# An antibody Fv against a Listeria DUF1874 protein

A phenylalanine on a target loop stood out at this site, surrounded in the starting model by hydrophobic side chains from both antibody chains. The target was a DUF1874 domain-containing protein from Listeria. All structures and binding outcomes here came from computation, and none was measured.

Target sequence: MKLAVLGSTLVTNSGRFEMKEITLERAIELLNTCEYSSYVGHSSTAHYLSKLTGKKIDVRRKRCSLAVGQQALCFKLVKRLANNEFVTMRKLEHTEYQLFLLKRLK

Starting antibody Fv: VH: QITLKESGPTLVKPTQTLTLTCTVSGFSVTGSIVNWIRQPPGKALEWLGVILNSGEKFYNAAFMSRLTITKDNSKNQVVLTMNNMDPVDTATYYCARIDYITFAQVIDYWGQGTLVTVSS VL: DIQMTQSPSSLSASVGDRVTITCKASQDIYFFLAWYQQKPGKAPKLLIYDATTRYTGVPDRFSGSGYGTDFTFTISSLQPEDIATYFCQQTDGDPWTFGQGTKLEIK

The two are predicted to dock like this:
């Protein structure tokens, strides 16, 4: 199963989920060791996450439904960004985002 | 057809202020991001700066004390103002669009450029 | 500033040849690199972005590779219309910076 990459902690399916906050280093390790598929809908969010991790995170405007046992890497900004904002020159501080690993249990 | 055009090849005297206008067609500056780049003769391109949709500006630190970039949405124009020109500022000046919608955030269209010569 | 060093400064090749141009960044820029083509008297055109992705309408003979500091631009089979200057640009750091360019000529 591919690791889903999300710009939020929301998925479309009901179920039982486990969510843990993780470090950037752990997120990079997951992106290096797993096949992943993006469900990040905002170009600014995709660009920030790509820059933060060094991995290409594409924009994909589709709701994510996790399969049982599937994991999602969730990127959450503390402060809202406008959709489609140019952010290349903007640096994110560690305190400006959170990363979570979401797993569907049932 | 997407185009950008820099208006006025100019001869400018040292200490004077340069004003260049980028007129765009085939898209709106309201929903777009345009940056300015220059190329001194025989040298690499130099990025000057950009104004974002939010009104936030990013200027190359080497020029930021002399540089202003503004938009005029009603005229579909982006304006570069550079104070205190010096002969070393002689260059071809380009305006160029940044595609930020496709997540790439790279320059996708350039103007033809305009040569600005700074001399007595 | 992130310095971009291009090699070679000029290159002469025959139609049908494989052409390779390199670009080296002074620090890790991950995949945030673009390649441009500029013909004499014309505006630059985007060819490659994100190190390896061809821009829309760019012929298959143009390709890019690399990650980190060392990047390569390749023309697999040189065509007469490919006479131009080619330059790279990093899009990772502030300010954006460019390679000095490679002038490509046909023998």
């Amino acid at each position: 199963m591919k690791l889903a990459v999300l710009g939020s902690t929301l998925v479309t399916n009901s179920g039982r989920f486990e969510m843990k906050e993780i470090t950037l280093e752990r997120a990079i390790e997951l992106l290096n060791t797993c096949e992943y598929s993006s469900y990040v809908g905002h170009s600014s969010t995709a660009h920030y996450l790509s820059k933060l991790t060094g991995k290409k995170i594409d924009v994909r405007r589709k709701r994510c439904s996790l399969a049982v046992g599937q994991q999602a890497l969730c990127f959450k900004l503390v402060k809202r960004l406008a959709n489609n904002e140019f952010v290349t020159m903007r640096k994110l501080e560690h305190t400006e985002y959170q990363l979570f690993l979401l797993k569907r249990l049932k | 057809q997407i185009t950008l055009k820099e208006s006025g090849p100019t001869l400018v005297k040292p200490t004077q202020t340069l004003t260049l206008t980028c007129t765009v067609s085939g898209f709106s500056v309201t929903g777009s991001i345009v940056n300015w780049i220059r190329q001194p003769p025989g040298k690499a391109l130099e990025w000057l700066g950009v104004i974002l949709n939010s009104g936030e500006k990013f200027y190359n630190a080497a020029f930021m004390s002399r540089l202003t970039i503004t938009k005029d949405n009603s005229k579909n124009q982006v304006v570069l103002t550079m104070n205190n020109m010096d002969p070393v500022d002689t260059a071809t000046y380009y305006c160029a669009r940044i595609d930020y919608i496709t997540f790439a955030q790279v320059i996708d269209y350039w103007g033809q450029g305009t040569l600005v010569t700074v001399s007595s | 500033d992130i310095q971009m060093t291009q090699s070679p400064s000029s290159l002469s090749a025959s139609v049908g040849d494989r052409v390779t141009i390199t670009c080296k960044a002074s620090q890790d820029i991950y995949f945030f690199l673009a390649w441009y083509q500029q013909k004499p008297g014309k505006a630059p055109k985007l060819l490659i972005y994100d190190a390896t992705t061809r821009y829309t309408g760019v012929p298959d003979r143009f390709s890019g590779s690399g990650y980190g500091t060392d990047f390569t631009f390749t023309i697999s089979s040189l065509q007469p219309e490919d006479i131009a200057t080619y330059f790279c640009q990093q899009t990772d750091g502030d300010p954006w910076t460019f390679g000095q360019g490679t002038k490509l000529e046909i023998k």

That phenylalanine was target F86. Numbering ran sequentially along each chain and followed no antibody scheme. Each mutant was built from, and compared with, the current lead, meaning the best design up to that point.

## Heavy-chain CDR3 and the target helix

The heavy-chain mutation I to D at position 101 left the prediction about level, so the starting design remained the current lead. Isoleucine had only grazed target S43, and aspartate grazed target S43 and R61. Neither side chain seemed engaged enough to matter.

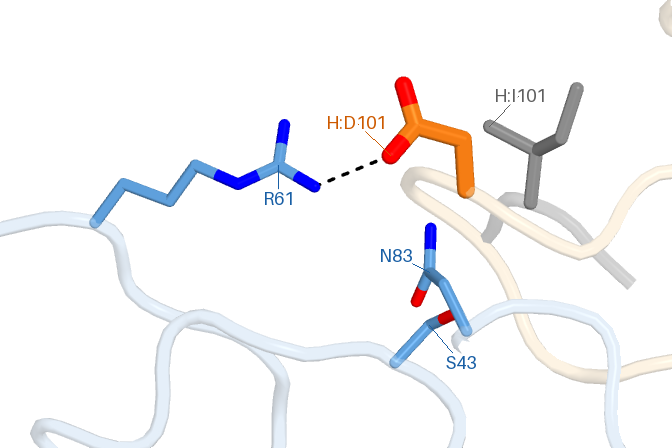
Heavy-chain I to D at position 101, with the old side chain in gray, the new one in orange and target S43, R61 and N83 in blue. Only one of the repeated predictions is pictured each time, with dashes for its possible hydrogen bonds; some don't hold up in repeat predictions, and the text doesn't count them.

Heavy-chain F to G at position 103 was predicted to stabilize the complex, and this mutant became the current lead. Phenylalanine had rested against target S43, A46, K56, D58 and V59, with its backbone hydrogen-bonded to target H47. Glycine made only glancing contacts, and heavy-chain Y100 also lost its backbone hydrogen bond to target S43. The contacts did not explain the gain, though removing the ring may have relieved crowding or let the loop bend more easily.

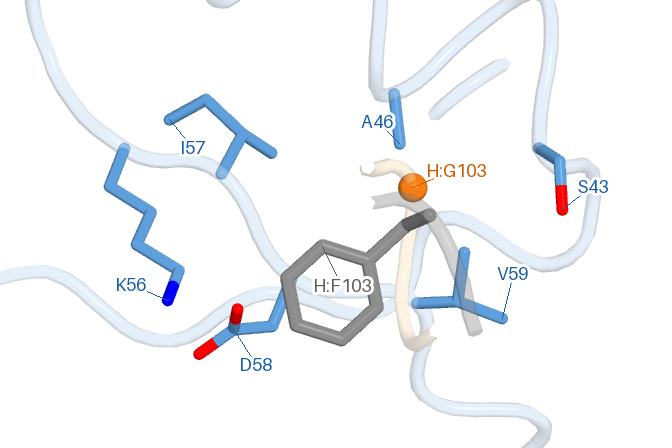
Heavy-chain F to G at position 103, beside target S43, A46 and K56 through V59.

## The light chain along target G54 to K56

With light-chain F to L at position 31, the mutant came out far behind in the prediction. The ring had lain along target G54, K55 and K56, whereas leucine met target V59 in a shifted pose. Heavy-chain CDR3 gained hydrogen bonds to target S43, S44 and R61, but light-chain Y30 and F32 lost their packing. A flat ring probably suited this stretch better than a branched side chain.

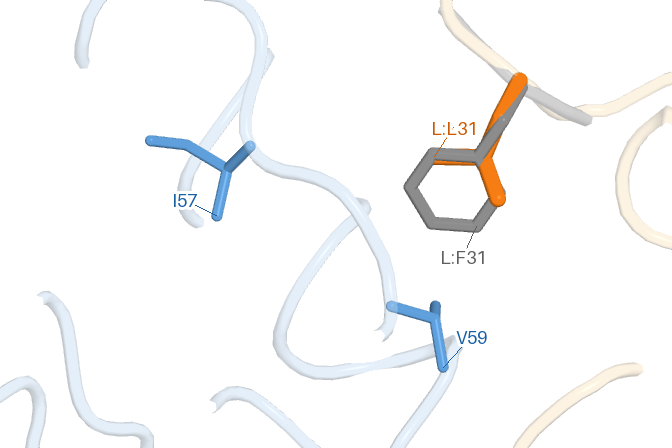
Light-chain F to L at position 31, with the old binder overlaid on the new pose near target I57 and V59.

Light-chain D to Q at position 50 was expected to give a weaker binder. Aspartate had formed a salt bridge with target K56, while neutral glutamine hydrogen-bonded to that lysine through its own backbone. Light-chain T52 gained a hydrogen bond to the same lysine, and light-chain Y30 came away from target G54. The new hydrogen bonds apparently could not replace the charge pair.

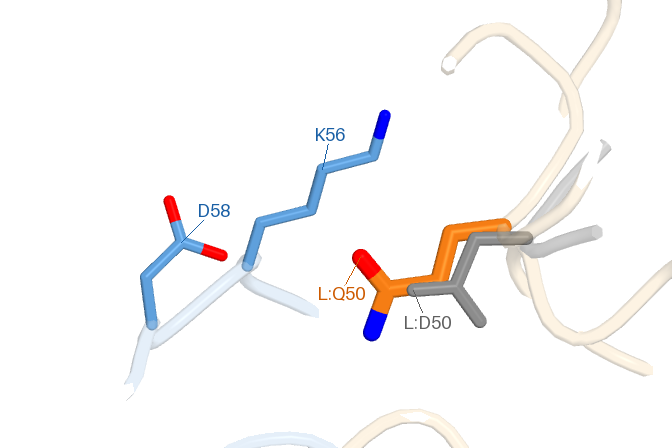
Light-chain D to Q at position 50, near target K56 and D58.

Changing light-chain Y to M at position 30 made little predicted difference, and the mutation was not kept. Both side chains leaned on target G54, and heavy-chain T102 picked up a hydrogen bond to the backbone of target V59. The contact at position 30 did not appear to require a ring.

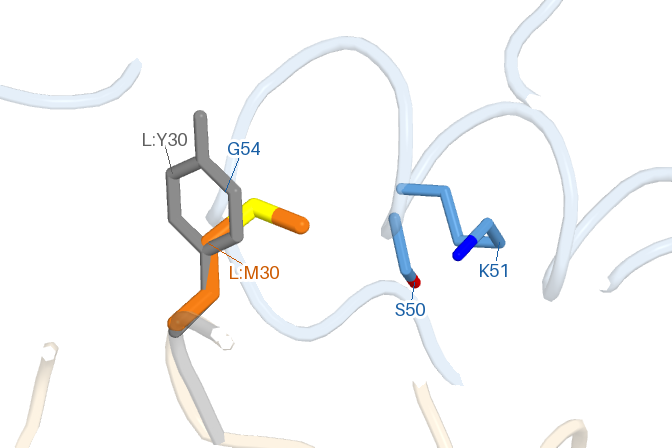
Light-chain Y to M at position 30, beside target S50, K51 and G54.

Light-chain F to N at position 31 was predicted to destabilize the complex severely. The mutant could not be placed reliably on the target, so its contacts were unknown. Taken with the leucine mutant, this suggested that covering target G54 to K56 took a broad aromatic face, which neither smaller side chain offered.

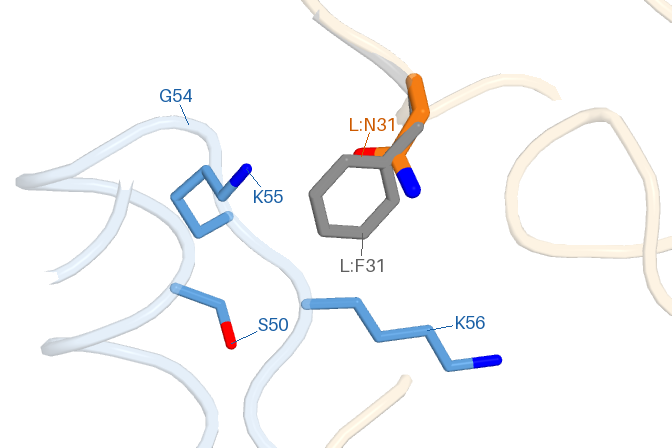
Light-chain F to N at position 31, laid onto the earlier pose beside target S50, G54, K55 and K56.

## Around target F86 and M89

The mutant with light-chain W to Y at position 96 came out behind in the prediction. Tryptophan had pressed against target M89, whereas tyrosine only brushed target F86. Heavy-chain Y100 regained its backbone hydrogen bond to target S43, but the smaller ring probably left too much hydrophobic surface uncovered.

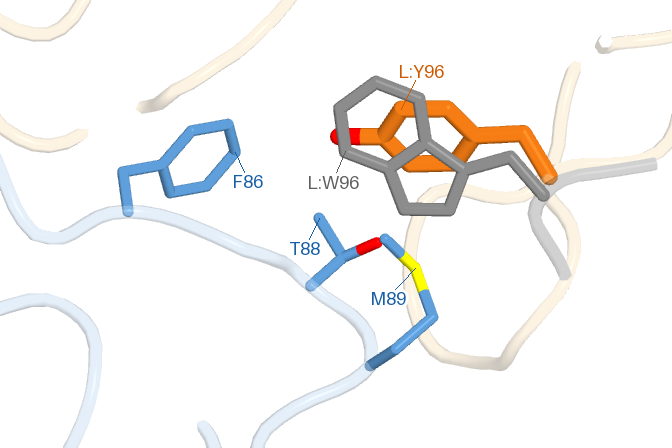
Light-chain W to Y at position 96, near target F86, T88 and M89.

Heavy-chain I to L at position 33 left predicted binding essentially unchanged and was not carried forward. Packing at this position moved from target F86 to N84, and light-chain F31 lost contact with target G54. The interface seemed to tolerate a differently branched side chain of the same size here.

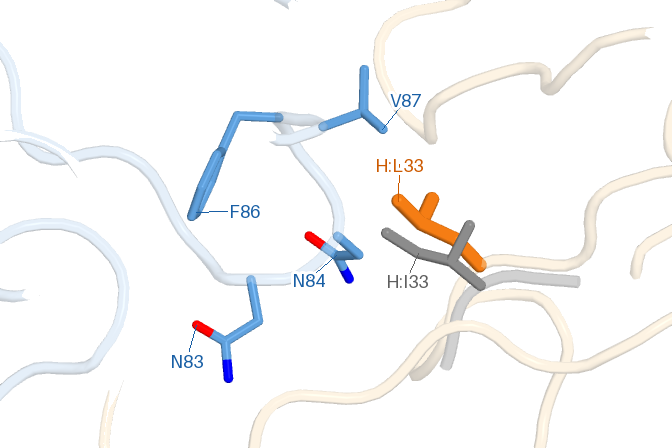
Heavy-chain I to L at position 33, beside target N83, N84, F86 and V87.

With light-chain D to W at position 94, the mutant was expected to be a much weaker binder. Aspartate had sat against target M89, and no dependable pose emerged for tryptophan. A hydrophobic ring can pair well with methionine, but this one may have been too large for the space.

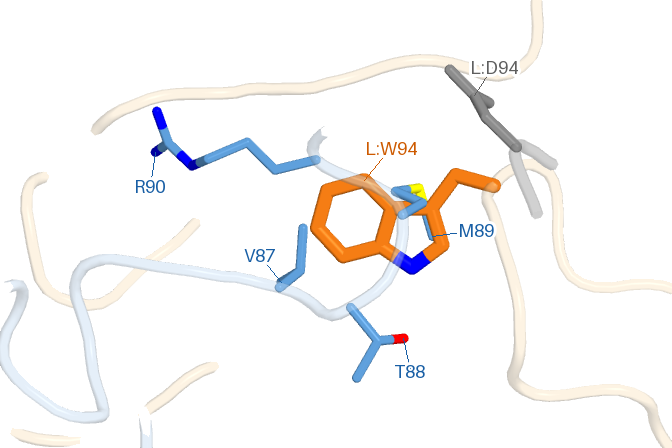
Light-chain D to W at position 94, laid onto the earlier pose near target V87 through R90.

Light-chain D to F at position 94 also fell far behind in the prediction. Again, no trustworthy pose showed what became of the contact with target M89. Both aromatic mutations added bulk and removed a negative charge, so either change could have been responsible.

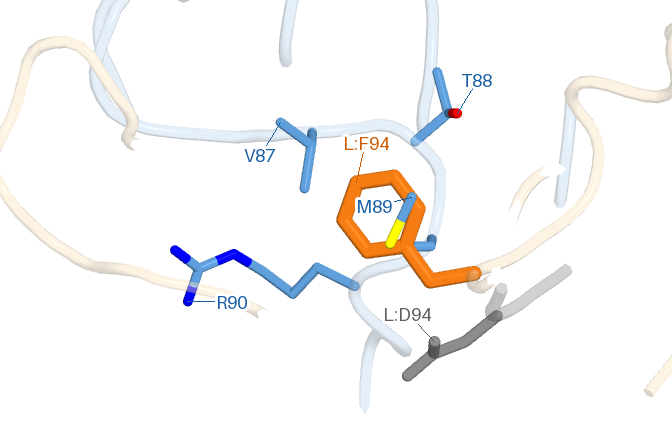
Light-chain D to F at position 94, laid onto the earlier pose beside target T88, M89 and R90.

## From the target F86 loop to the helix

Heavy-chain Q to T at position 105 was predicted to destabilize the complex greatly. Glutamine had hydrogen-bonded to the backbone of target F86 and T88 and lain against target V87, while threonine scarcely reached target T88. The binder shifted, bringing heavy-chain T102 onto target S43 and R61 and pulling light-chain Y30 and F31 from target G54. Threonine was probably too short to hold the original arrangement.

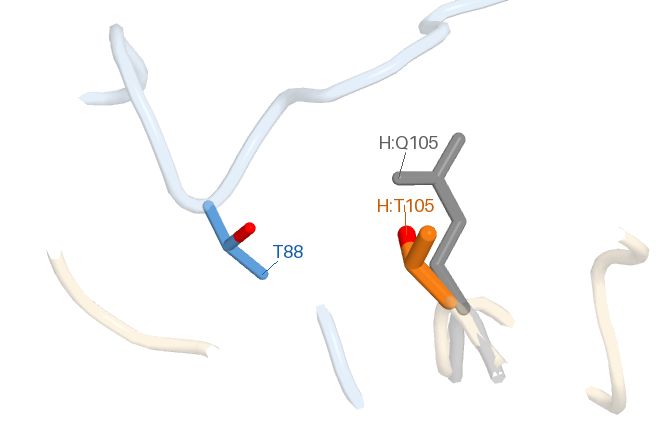
Heavy-chain Q to T at position 105, with the old binder overlaid on the new pose near target T88.

Light-chain F to S at position 32 gave a mutant expected to be a weaker binder. The ring had covered target S50 and K51 on the helix, and serine instead hydrogen-bonded to target H47. This pose also moved, with heavy-chain T102 engaging target S43 and R61 as light-chain Y30 and F31 lost packing. The ring likely helped seat its aromatic neighbors.

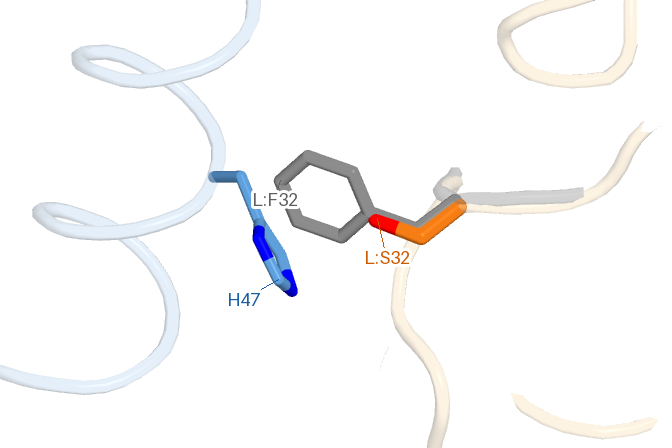
Light-chain F to S at position 32, with the old binder overlaid on the new pose near target H47.

## Heavy-chain CDR2 and CDR3

After heavy-chain N to D at position 53, the prediction was about the same, and the current lead stayed in place. Neither residue touched the target consistently, which probably explained why the added charge mattered so little.

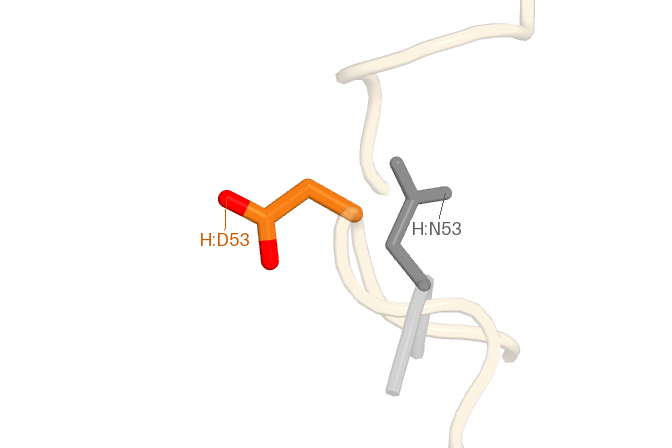
Heavy-chain N to D at position 53, with no target residue close enough to be drawn.

Heavy-chain T to G at position 102 came out ahead in the prediction and joined heavy-chain G103 in the current lead. Threonine had only skimmed target I57, D58 and V59, whereas the glycine backbone hydrogen-bonded to target S43. Glycine allows backbone angles that other residues disfavor, which may have let the loop settle against the helix.

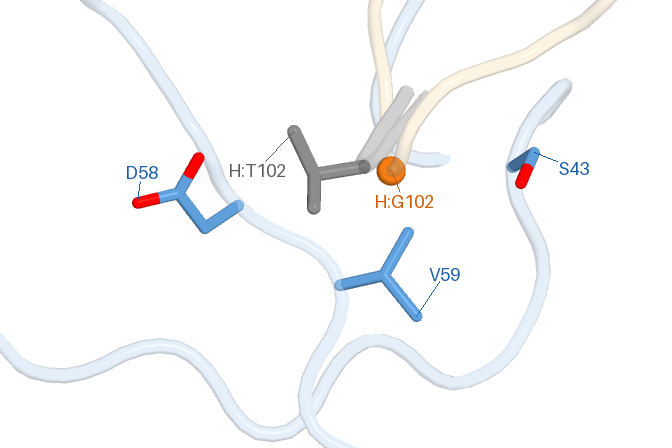
Heavy-chain T to G at position 102, near target S43, D58 and V59.

With heavy-chain Q to D at position 105, the mutant was expected to be a far weaker binder. In the current lead, glutamine lay against target H47 and F86. Aspartate kept the F86 contact and hydrogen-bonded to target V87 and T88, while heavy-chain E56 gained a salt bridge with target R90 and heavy-chain F58 met target M89. However, heavy-chain Y100 left target S44, and heavy-chain G102 lost its bond to target S43. Like threonine, aspartate may have lacked the necessary reach, and its charge may have been costly to bury.

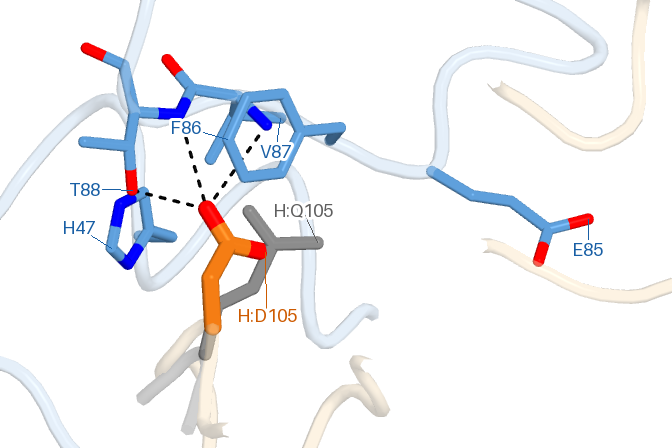
Heavy-chain Q to D at position 105, beside target H47 and E85 through T88.

## The whole interface

The best design carried two heavy-chain mutations, T to G at position 102 and F to G at position 103. It came out far ahead of the start in the prediction, and its interface was modelled with moderate confidence.

Final antibody Fv: VH: QITLKESGPTLVKPTQTLTLTCTVSGFSVTGSIVNWIRQPPGKALEWLGVILNSGEKFYNAAFMSRLTITKDNSKNQVVLTMNNMDPVDTATYYCARIDYIGGAQVIDYWGQGTLVTVSS VL: DIQMTQSPSSLSASVGDRVTITCKASQDIYFFLAWYQQKPGKAPKLLIYDATTRYTGVPDRFSGSGYGTDFTFTISSLQPEDIATYFCQQTDGDPWTFGQGTKLEIK

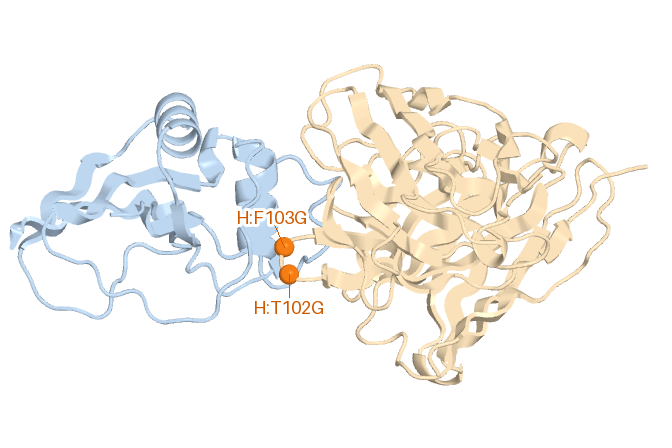
The final complex, with the target in pale blue, the binder in pale orange and the changed residues as orange spheres.

Along the target helix and the loop after it, the predictions favored aromatic rings at light-chain positions 31 and 32 and a negative charge at light-chain position 50, facing target K56. Around target F86 and M89, they favored the large ring of light-chain W96, the small acidic light-chain D94 and the long, neutral heavy-chain Q105. Heavy-chain I33, L52 and I98 completed the hydrophobic setting of target F86, although the last two were never varied. Near target S43, glycine was preferred at heavy-chain positions 102 and 103.

Light-chain position 30 and heavy-chain positions 33, 53 and 101 each tolerated the one mutation tried. The predictions argued against smaller side chains at light-chain positions 31, 32 and 96, a neutral residue at light-chain position 50, aromatic bulk at light-chain position 94 and a shorter side chain at heavy-chain position 105.